The target is TnpB, a bacterial accessory protein of the IS66 family of insertion sequence elements.

Target sequence: MFNFSSSLRIYLCVDPTDMRKAFNGLYAIAKHQLDLNPMDGSLFLFANRRRDRVKLLYWDGTGFWVLAMRLEKGTFWWPGRTEANHTKWS

Starting antibody Fv, with heavy chain (HC) and light chain (LC) each numbered sequentially: VH: EVQLQQSGTVLARPGASVKMSCEASGYTSILAYAHWVKQRPGQGLEWIGAIFVVYGTTSYIQKFKGKAKLTAVTSTTSVYMELSSLTNEDSAVYYCTLGGLTGTIDYWGQGTLVTVSA VL: EIVLTQSPVTLSVTPGDSVSLSCRASRDISDRLHWFQQTSHESPRLLIKYVDTLESGIPSRFSGSGSGTDFTLSINSVETEDFGMYFCQQNYDMTATFGGGTKLEIK

The two are predicted to dock like this:
């Protein structure tokens, strides 16, 4: 399990993400939809519409990691557009 | 071992504000919600709201919108709650709690007693 | 907002008795129902997540059941350390409200 430092910046994509997307697809969302730098060491979080699946995109200085998780119970608490102070979604 | 250390007892006057703190140690995930819970003497638990610690987004129950303000400092794994316009109804123990991204409440602090008196 | 109604308000029993505590939600909350124990003046602790999943270190005499709107916490053969307050709590729609609690006391 990766342990990320408390200084890590984290960005959530508020809009639902197709969980078939992987490295290039998630990169494109972070770069072009969120207008952020996918290679600055930030962690990017993406969830499906039902919020029972999440993917994380992370650049470690050498390569990208895509971490995928499926919840067996419950759903993720995911902020809406009106609740996010620092979330970029477009 | 996860520990949540809360700031000490507060004695305040009506109309004042109080800001209390909560510092987490031993928690290995940075992806957490911190929840705050009110308990008046001899009464039950009342959820105030939660903050996604590293991102700063908040959710409040309607009763506490405008009354409570949650903030967080990611570098020290610290969360804060400010209560404004204090009245006798705000006299209670306030618990800081922590849980994962599903919004569960997994760990509890020792509580901060707030007493509001003239 | 989701309201959780716990019954009974107080339950007086003798150690060794088996008991059931009820929690009813004002709407269908699926399996997003959790149980907490608070003994004396200590902070609450989590007993059960998601209706029926016991937390690590919780004795097997505790169990949970239910779905949708009606949920039950059961204690098989109550022990002296079990007396105190029990709260149900939901986390269905980005809120984490609690029921009013049931006091389990010695008869």
């Amino acid at each position: 399990m990766f342990n990320f430092s408390s200084s890590l910046r984290i960005y959530l994509c508020v809009d639902p993400t197709d969980m078939r997307k992987a490295f290039n697809g998630l990169y494109a969302i972070a770069k072009h939809q969120l207008d952020l730098n996918p290679m600055d060491g930030s962690l990017f979080l993406f969830a499906n519409r039902r919020r029972d699946r999440v993917k994380l995109l992370y650049w470690d200085g050498t390569g990208f990691w895509v971490l995928a998780m499926r919840l067996e119970k419950g759903t993720f608490w995911w902020p809406g557009r009106t609740e996010a102070n620092h979330t970029k979604w477009s | 071992e996860v520990q949540l250390q809360q700031s000490g007892t507060v004695l305040a006057r009506p109309g004042a504000s109080v800001k209390m703190s909560c510092e987490a140690s031993g928690y290995t995930s940075i992806l957490a919600y911190a929840h705050w819970v009110k308990q008046r003497p001899g009464q039950g638990l009342e959820w105030i709201g939660a903050i996604f610690v590293v991102y700063g987004t908040t959710s409040y129950i309607q009763k506490f919108k405008g009354k409570a303000k949650l903030t967080a400092v990611t570098s020290t794994t610290s969360v804060y709650m400010e209560l404004s316009s204090l009245t006798n109804e705000d006299s209670a123990v306030y618990y800081c709690t922590l849980g994962g991204l599903t919004g569960t409440i997994d760990y509890w602090g020792q509580g901060t007693l707030v007493t509001v008196s003239a | 907002e989701i309201v959780l109604t716990q019954s009974p308000v107080t339950l007086s029993v003798t150690p060794g008795d088996s008991v059931s505590l009820s929690c009813r939600a004002s709407r269908d909350i699926s399996d997003r129902l959790h149980w907490f124990q608070q003994t004396s003046h200590e902070s609450p602790r989590l007993l059960i997540k998601y209706v029926d999943t016991l937390e690590s270190g919780i004795p097997s005499r505790f169990s949970g059941s239910g779905s949708g709107t009606d949920f039950t916490l059961s204690i098989n053969s109550v022990e002296t350390e079990d007396f105190g307050m029990y709260f149900c709590q939901q986390n269905y729609d980005m809120t984490a409200t609690f029921g009013g609690g049931t006091k389990l006391e010695i008869k």

All structures and binding outcomes here are computed predictions, not measurements.

We begin with serine in place of HC Ala50, in CDR-H2, and asparagine in place of LC Thr95, in CDR-L3. Computed binding is essentially unchanged. Both positions only graze target Trp77 before and after, so the new polar groups seem to have little to engage. We keep the starting design as the parent.

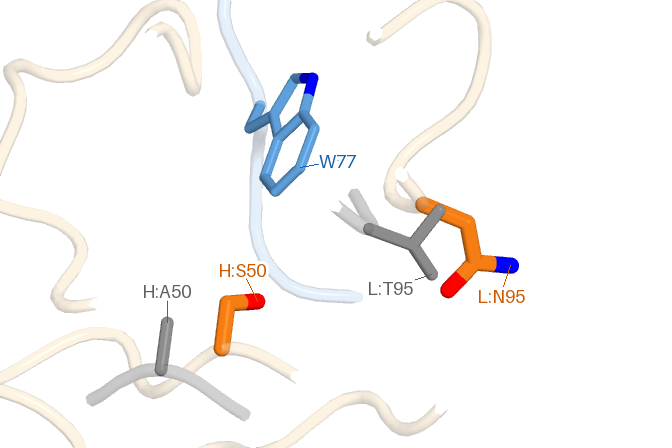
HC Ala50 to serine and LC Thr95 to asparagine near target Trp77, with old side chains gray, new ones orange and target residues blue. Only one of the repeated predictions is pictured each time, with dashes for its possible hydrogen bonds; the description keeps to bonds found in a majority of the models.

Now take glutamine in place of HC Tyr55, in CDR-H2, and glycine in place of LC Met94, in CDR-L3. The predicted effect is strongly negative. In the parent, the tyrosine lies against target Ile10 and Leu12, and the methionine against target Trp77 and Trp78. The mutant cannot be placed reliably and is dropped. Lost hydrophobic packing at either site could be responsible.

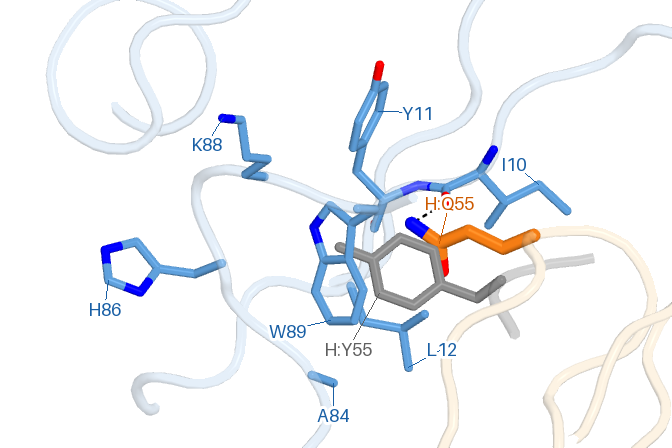
HC Tyr55 to glutamine, with target Ile10, Leu12 and Trp89.

The next mutant has alanine in place of HC Thr57, glutamate in place of LC Asp31 and aspartate in place of LC Tyr92. It is predicted to bind better and becomes the parent. The alanine, in CDR-H2, keeps target Pro79 but lets go of Glu83 and Ala84, while both LC positions remain peripheral. HC Thr102 picks up target Thr75, but the contacts single out no cause.

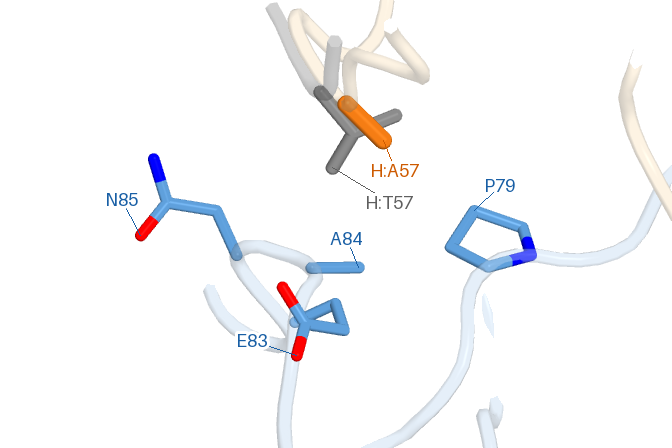
HC Thr57 to alanine, with target Pro79, Glu83 and Ala84.

With arginine in place of HC Ile30, in CDR-H1, computed binding holds steady. The isoleucine rests on target Ile10, whereas the arginine hydrogen-bonds to the backbone of target Ser6 and Leu8. It looks like an even trade, and the parent stays.

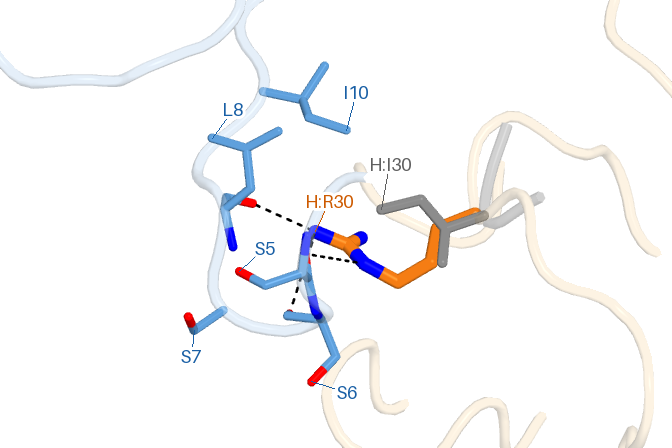
HC Ile30 to arginine, with target Ser6, Leu8 and Ile10.

In CDR-H2, we try leucine in place of HC Phe52 and isoleucine in place of HC Ala57. The predicted effect is neutral. The smaller leucine nearly loses target Leu12, while the isoleucine extends beyond target Pro79 to Glu83 and Thr87. These shifts may cancel, and neither mutation is kept.

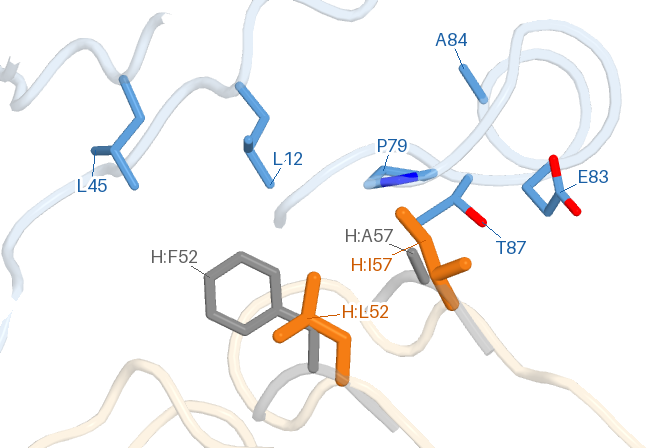
HC Phe52 to leucine and HC Ala57 to isoleucine, with target Leu12, Pro79 and Glu83.

Pair isoleucine in place of HC Ala57 with isoleucine in place of LC Asn91, in CDR-L3, and computed binding hardly moves. HC Ile57 again adds target Glu83. LC Ile91 stops packing against target Trp77 but retains its hydrogen bond, which comes from the backbone and needs no polar side chain. The parent is unchanged.

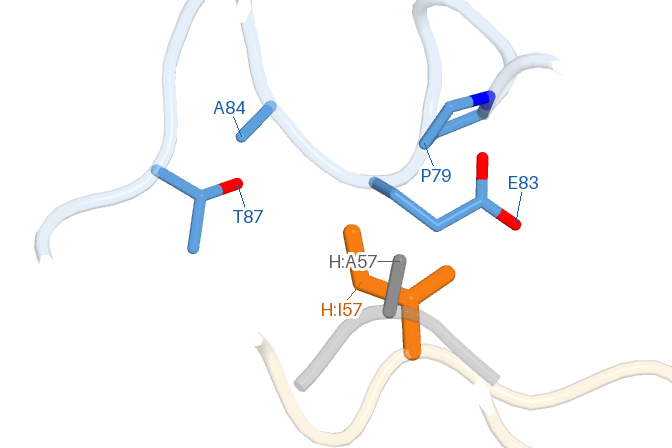
HC Ala57 to isoleucine, with target Pro79 and Glu83.

Next come arginine in place of HC Tyr33, in CDR-H1, and serine in place of LC Thr95. This mutant is predicted to bind far worse, and we discard it. The tyrosine both packs against target Trp77 and hydrogen-bonds to its backbone; after the mutations, no dependable binding arrangement emerges. Since LC Thr95 makes little contact, replacing the aromatic ring with a flexible charge is the likelier cause, though it is not isolated.

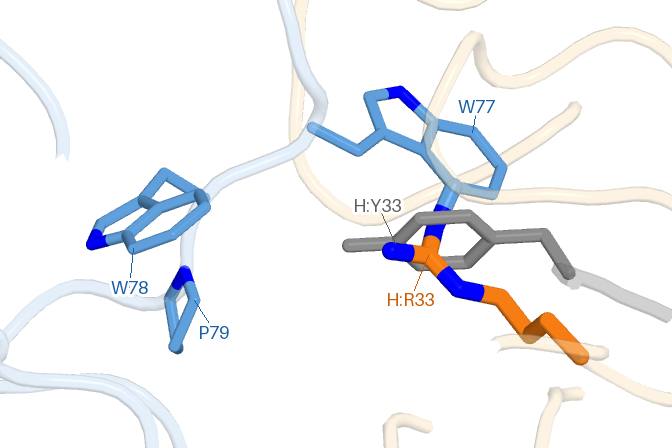
HC Tyr33 to arginine, with target Trp77, Trp78 and Pro79.

Consider lysine in place of LC Arg32, in CDR-L1. Computed binding goes up, giving us a new parent. The lysine preserves the hydrogen bond to target Thr75 and also packs against it. Its slimmer tip may fit this loop more closely, even though HC Ile30 and LC Met94 lose some packing elsewhere.

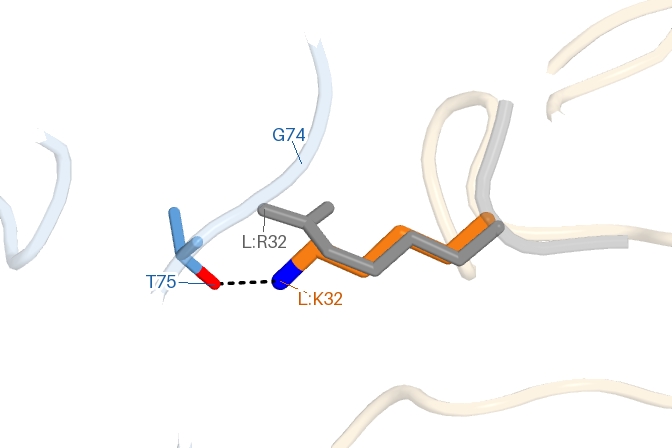
LC Arg32 to lysine, with target Gly74 and Thr75.

Then we put leucine in place of HC Tyr55 and isoleucine in place of LC Thr95. The pair is expected to help, and both are carried forward. The leucine gives up the tyrosine's contact with target Pro79 and hydrogen bond to Thr87, but now covers Ile10 as well as Leu12. That plausibly suits this hydrophobic strand. LC Ile95 still only skims target Trp77, yet LC Met94 regains target Trp78, so either mutation may contribute.

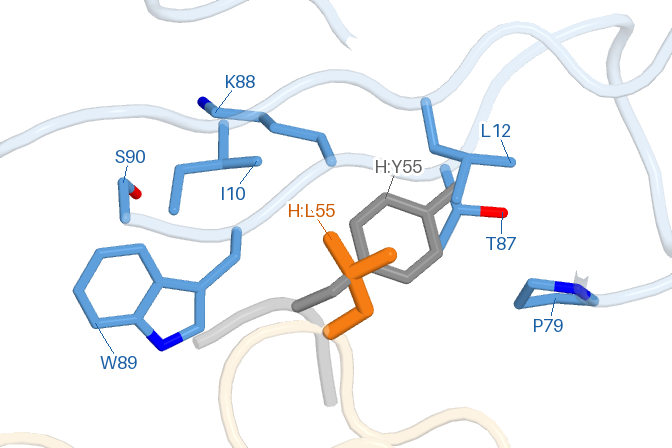
HC Tyr55 to leucine, with target Ile10, Leu12, Pro79 and Thr87.

What about tryptophan in place of HC Leu31, in CDR-H1? Computed binding goes down sharply, so the leucine stays. It contacts target Leu45, and the tryptophan adds Ile10 and Leu43. The extra contacts do not explain the drop; perhaps the large ring crowds these strands.

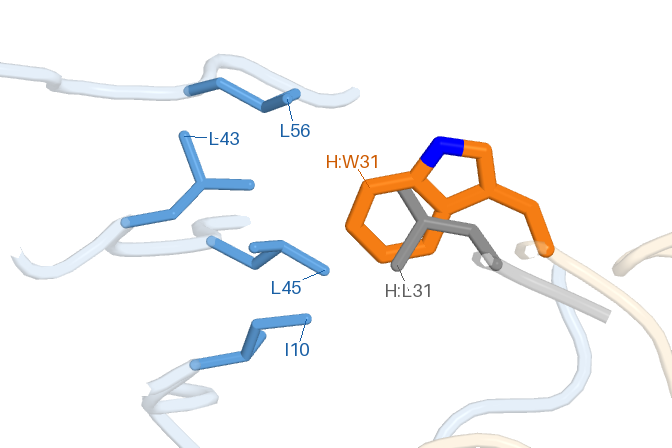
HC Leu31 to tryptophan, with target Ile10, Leu43 and Leu45.

Histidine in place of LC Tyr50, in CDR-L2, comes with leucine in place of LC Ile95. The predicted effect is negative, and neither is retained. The histidine lies on target Lys73 and Gly74 as the tyrosine does, and LC position 95 remains marginal. LC Lys32 loses target Gly74, but other contacts appear, leaving the cause unclear.

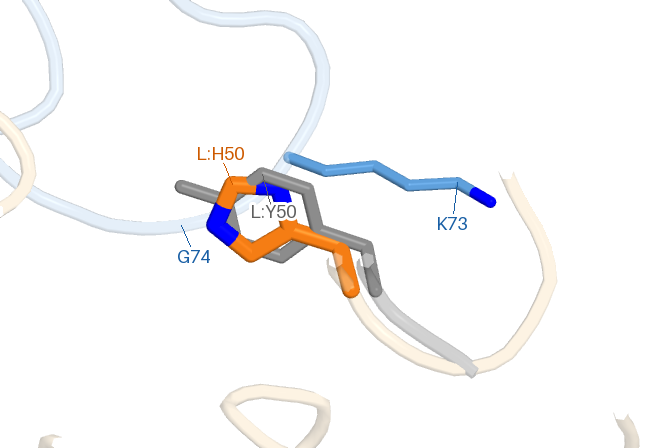
LC Tyr50 to histidine, with target Lys73 and Gly74.

Aspartate in place of LC Ala96, in CDR-L3, is expected to hurt. The alanine scarcely reaches target Trp77; the aspartate presses against it, and LC Asn91 loses its own packing there. Tucking a carboxylate against a hydrophobic ring is probably costly. We keep the alanine.

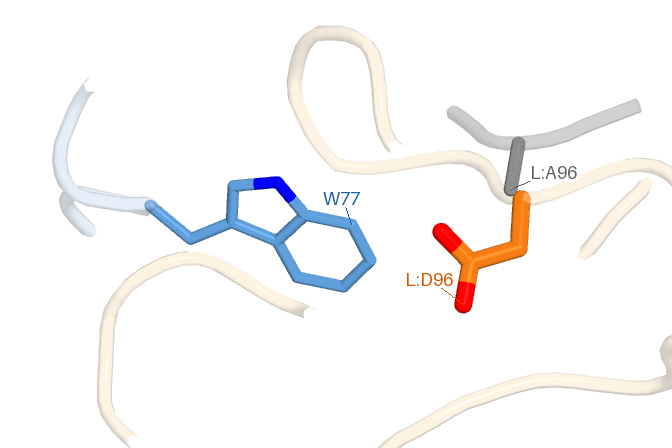
LC Ala96 to aspartate, with target Trp77.

We return to arginine in place of HC Ile30, now with alanine in place of HC Val54, in CDR-H2. This mutant is predicted to bind better and takes over as parent. The arginine again bonds to the backbone of target Ser6 and Leu8, while the alanine largely withdraws from target Ile10. Arginine alone was neutral in an earlier parent, so the gain may reflect the alanine, the pairing or the changed background.

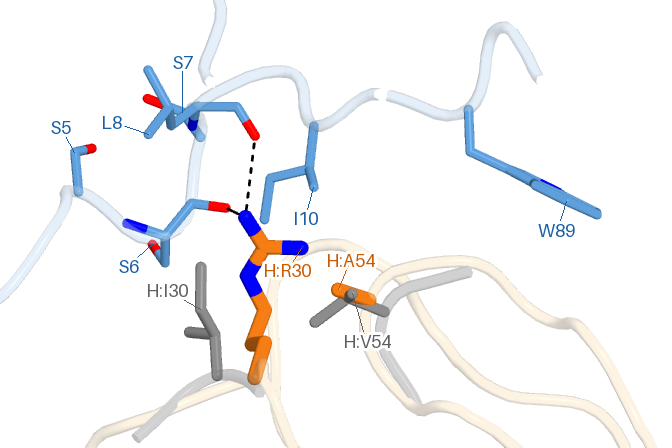
HC Ile30 to arginine and HC Val54 to alanine, with target Ser6, Leu8 and Ile10.

Glycine in place of LC Asn91 leaves computed binding about where it is. The asparagine's packing and hydrogen bond with target Trp77 disappear, but LC Ala96 closes in on that ring and LC Met94 reaches target Pro79. The neighbors apparently compensate, and we stay with the parent.

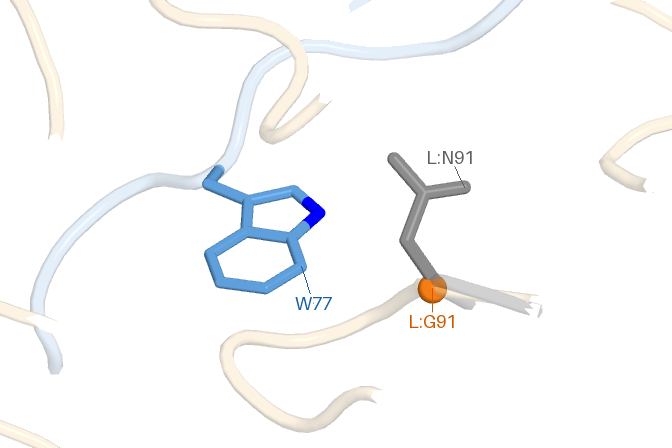
LC Asn91 to glycine, with target Trp77.

With isoleucine in place of HC Ala54 and phenylalanine in place of HC Leu101, in CDR-H3, computed binding goes down. The phenylalanine keeps the leucine's contact with target Phe76 and backbone bond to Trp77, and adds packing on Leu12, Trp77 and Trp78. The isoleucine takes up target Ile10, which HC Leu55 loses. Added bulk at either site may disturb the fit, and both mutations are dropped.

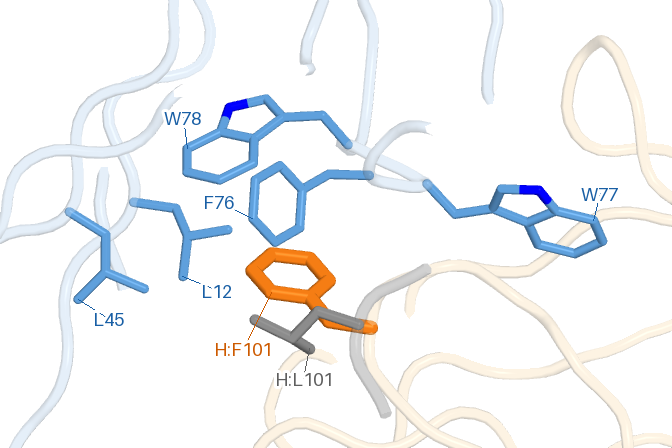
HC Leu101 to phenylalanine, with target Leu12, Phe76, Trp77 and Trp78.

Another mutant carries threonine in place of HC Leu31 and isoleucine in place of HC Leu55. It is predicted to bind worse and is set aside. The threonine all but loses target Ile10, and the isoleucine holds target Leu12 while losing Ile10 and Trp89. Both new side chains branch close to the backbone and may lack leucine's reach.

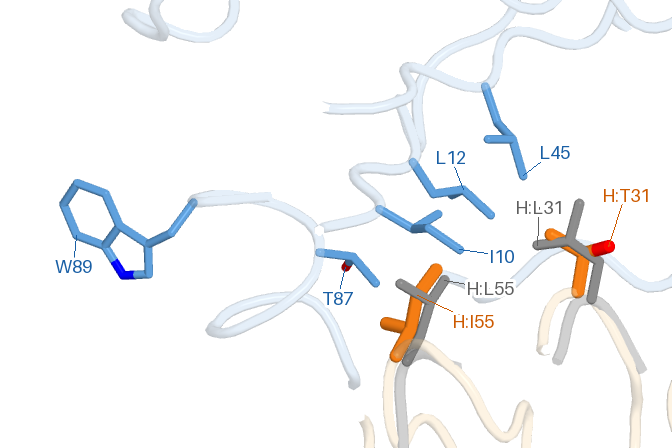
HC Leu31 to threonine and HC Leu55 to isoleucine, with target Ile10, Leu12 and Trp89.

Now try tryptophan in place of HC Ala57. The predicted effect is positive, and we keep it. The alanine contacts only target Pro79; the tryptophan also meets target Trp89, and HC Leu55 gains target Ser90. Spanning those two rings may be what counts, since threonine and isoleucine here reached toward target Glu83 instead, with no evident benefit.

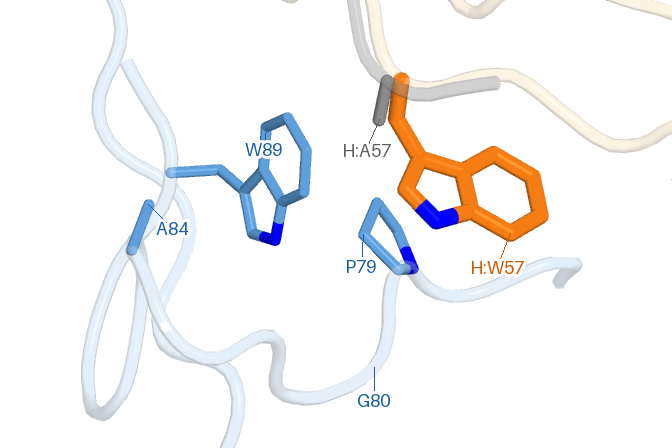
HC Ala57 to tryptophan, with target Pro79 and Trp89.

That mutant is the best overall, with a confidently modelled interface and far better predicted binding than the start. It carries HC Arg30, Ala54, Leu55 and Trp57, and LC Glu31, Lys32, Asp92 and Ile95.

Final sequence: VH: EVQLQQSGTVLARPGASVKMSCEASGYTSRLAYAHWVKQRPGQGLEWIGAIFVALGWTSYIQKFKGKAKLTAVTSTTSVYMELSSLTNEDSAVYYCTLGGLTGTIDYWGQGTLVTVSA VL: EIVLTQSPVTLSVTPGDSVSLSCRASRDISEKLHWFQQTSHESPRLLIKYVDTLESGIPSRFSGSGSGTDFTLSINSVETEDFGMYFCQQNDDMIATFGGGTKLEIK

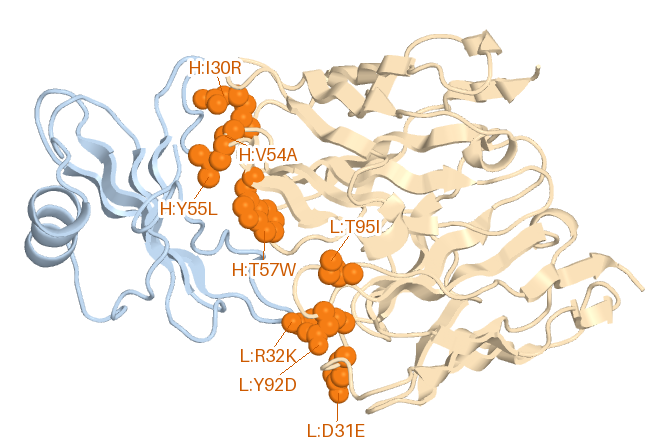
The final complex, with the target pale blue, the binder pale orange and side chains that differ from the start as orange spheres.

So what does this target want? The predictions favor enclosing target Trp77 with aromatic and nonpolar side chains, here HC Tyr33, His35 and Trp47 and LC Met94, while the backbones of HC Leu101, HC Thr102 and LC Asn91 supply hydrogen bonds. They favor leucines at HC 31 and 55 over the strand bearing target Ile10 and Leu12, and tryptophan at HC 57 against target Pro79 and Trp89. Alanine at HC 54 works alongside HC Arg30, which bonds to the target's N-terminal backbone.

The target loop from Lys73 to Thr75 takes more polar partners: lysine at LC 32, tyrosine at LC 50, and LC Asp52 and Thr53 forming a salt bridge and a hydrogen bond with target Lys73.

The predictions argue against a charge at LC 96 and a bulky ring at HC 31. Less certainly, because the mutations came in pairs, they discourage stripping away the hydrophobic contacts of HC 33, HC 55 or LC 94, or enlarging HC 54 and 101 together. Extra contacts alone do not ensure better predicted binding.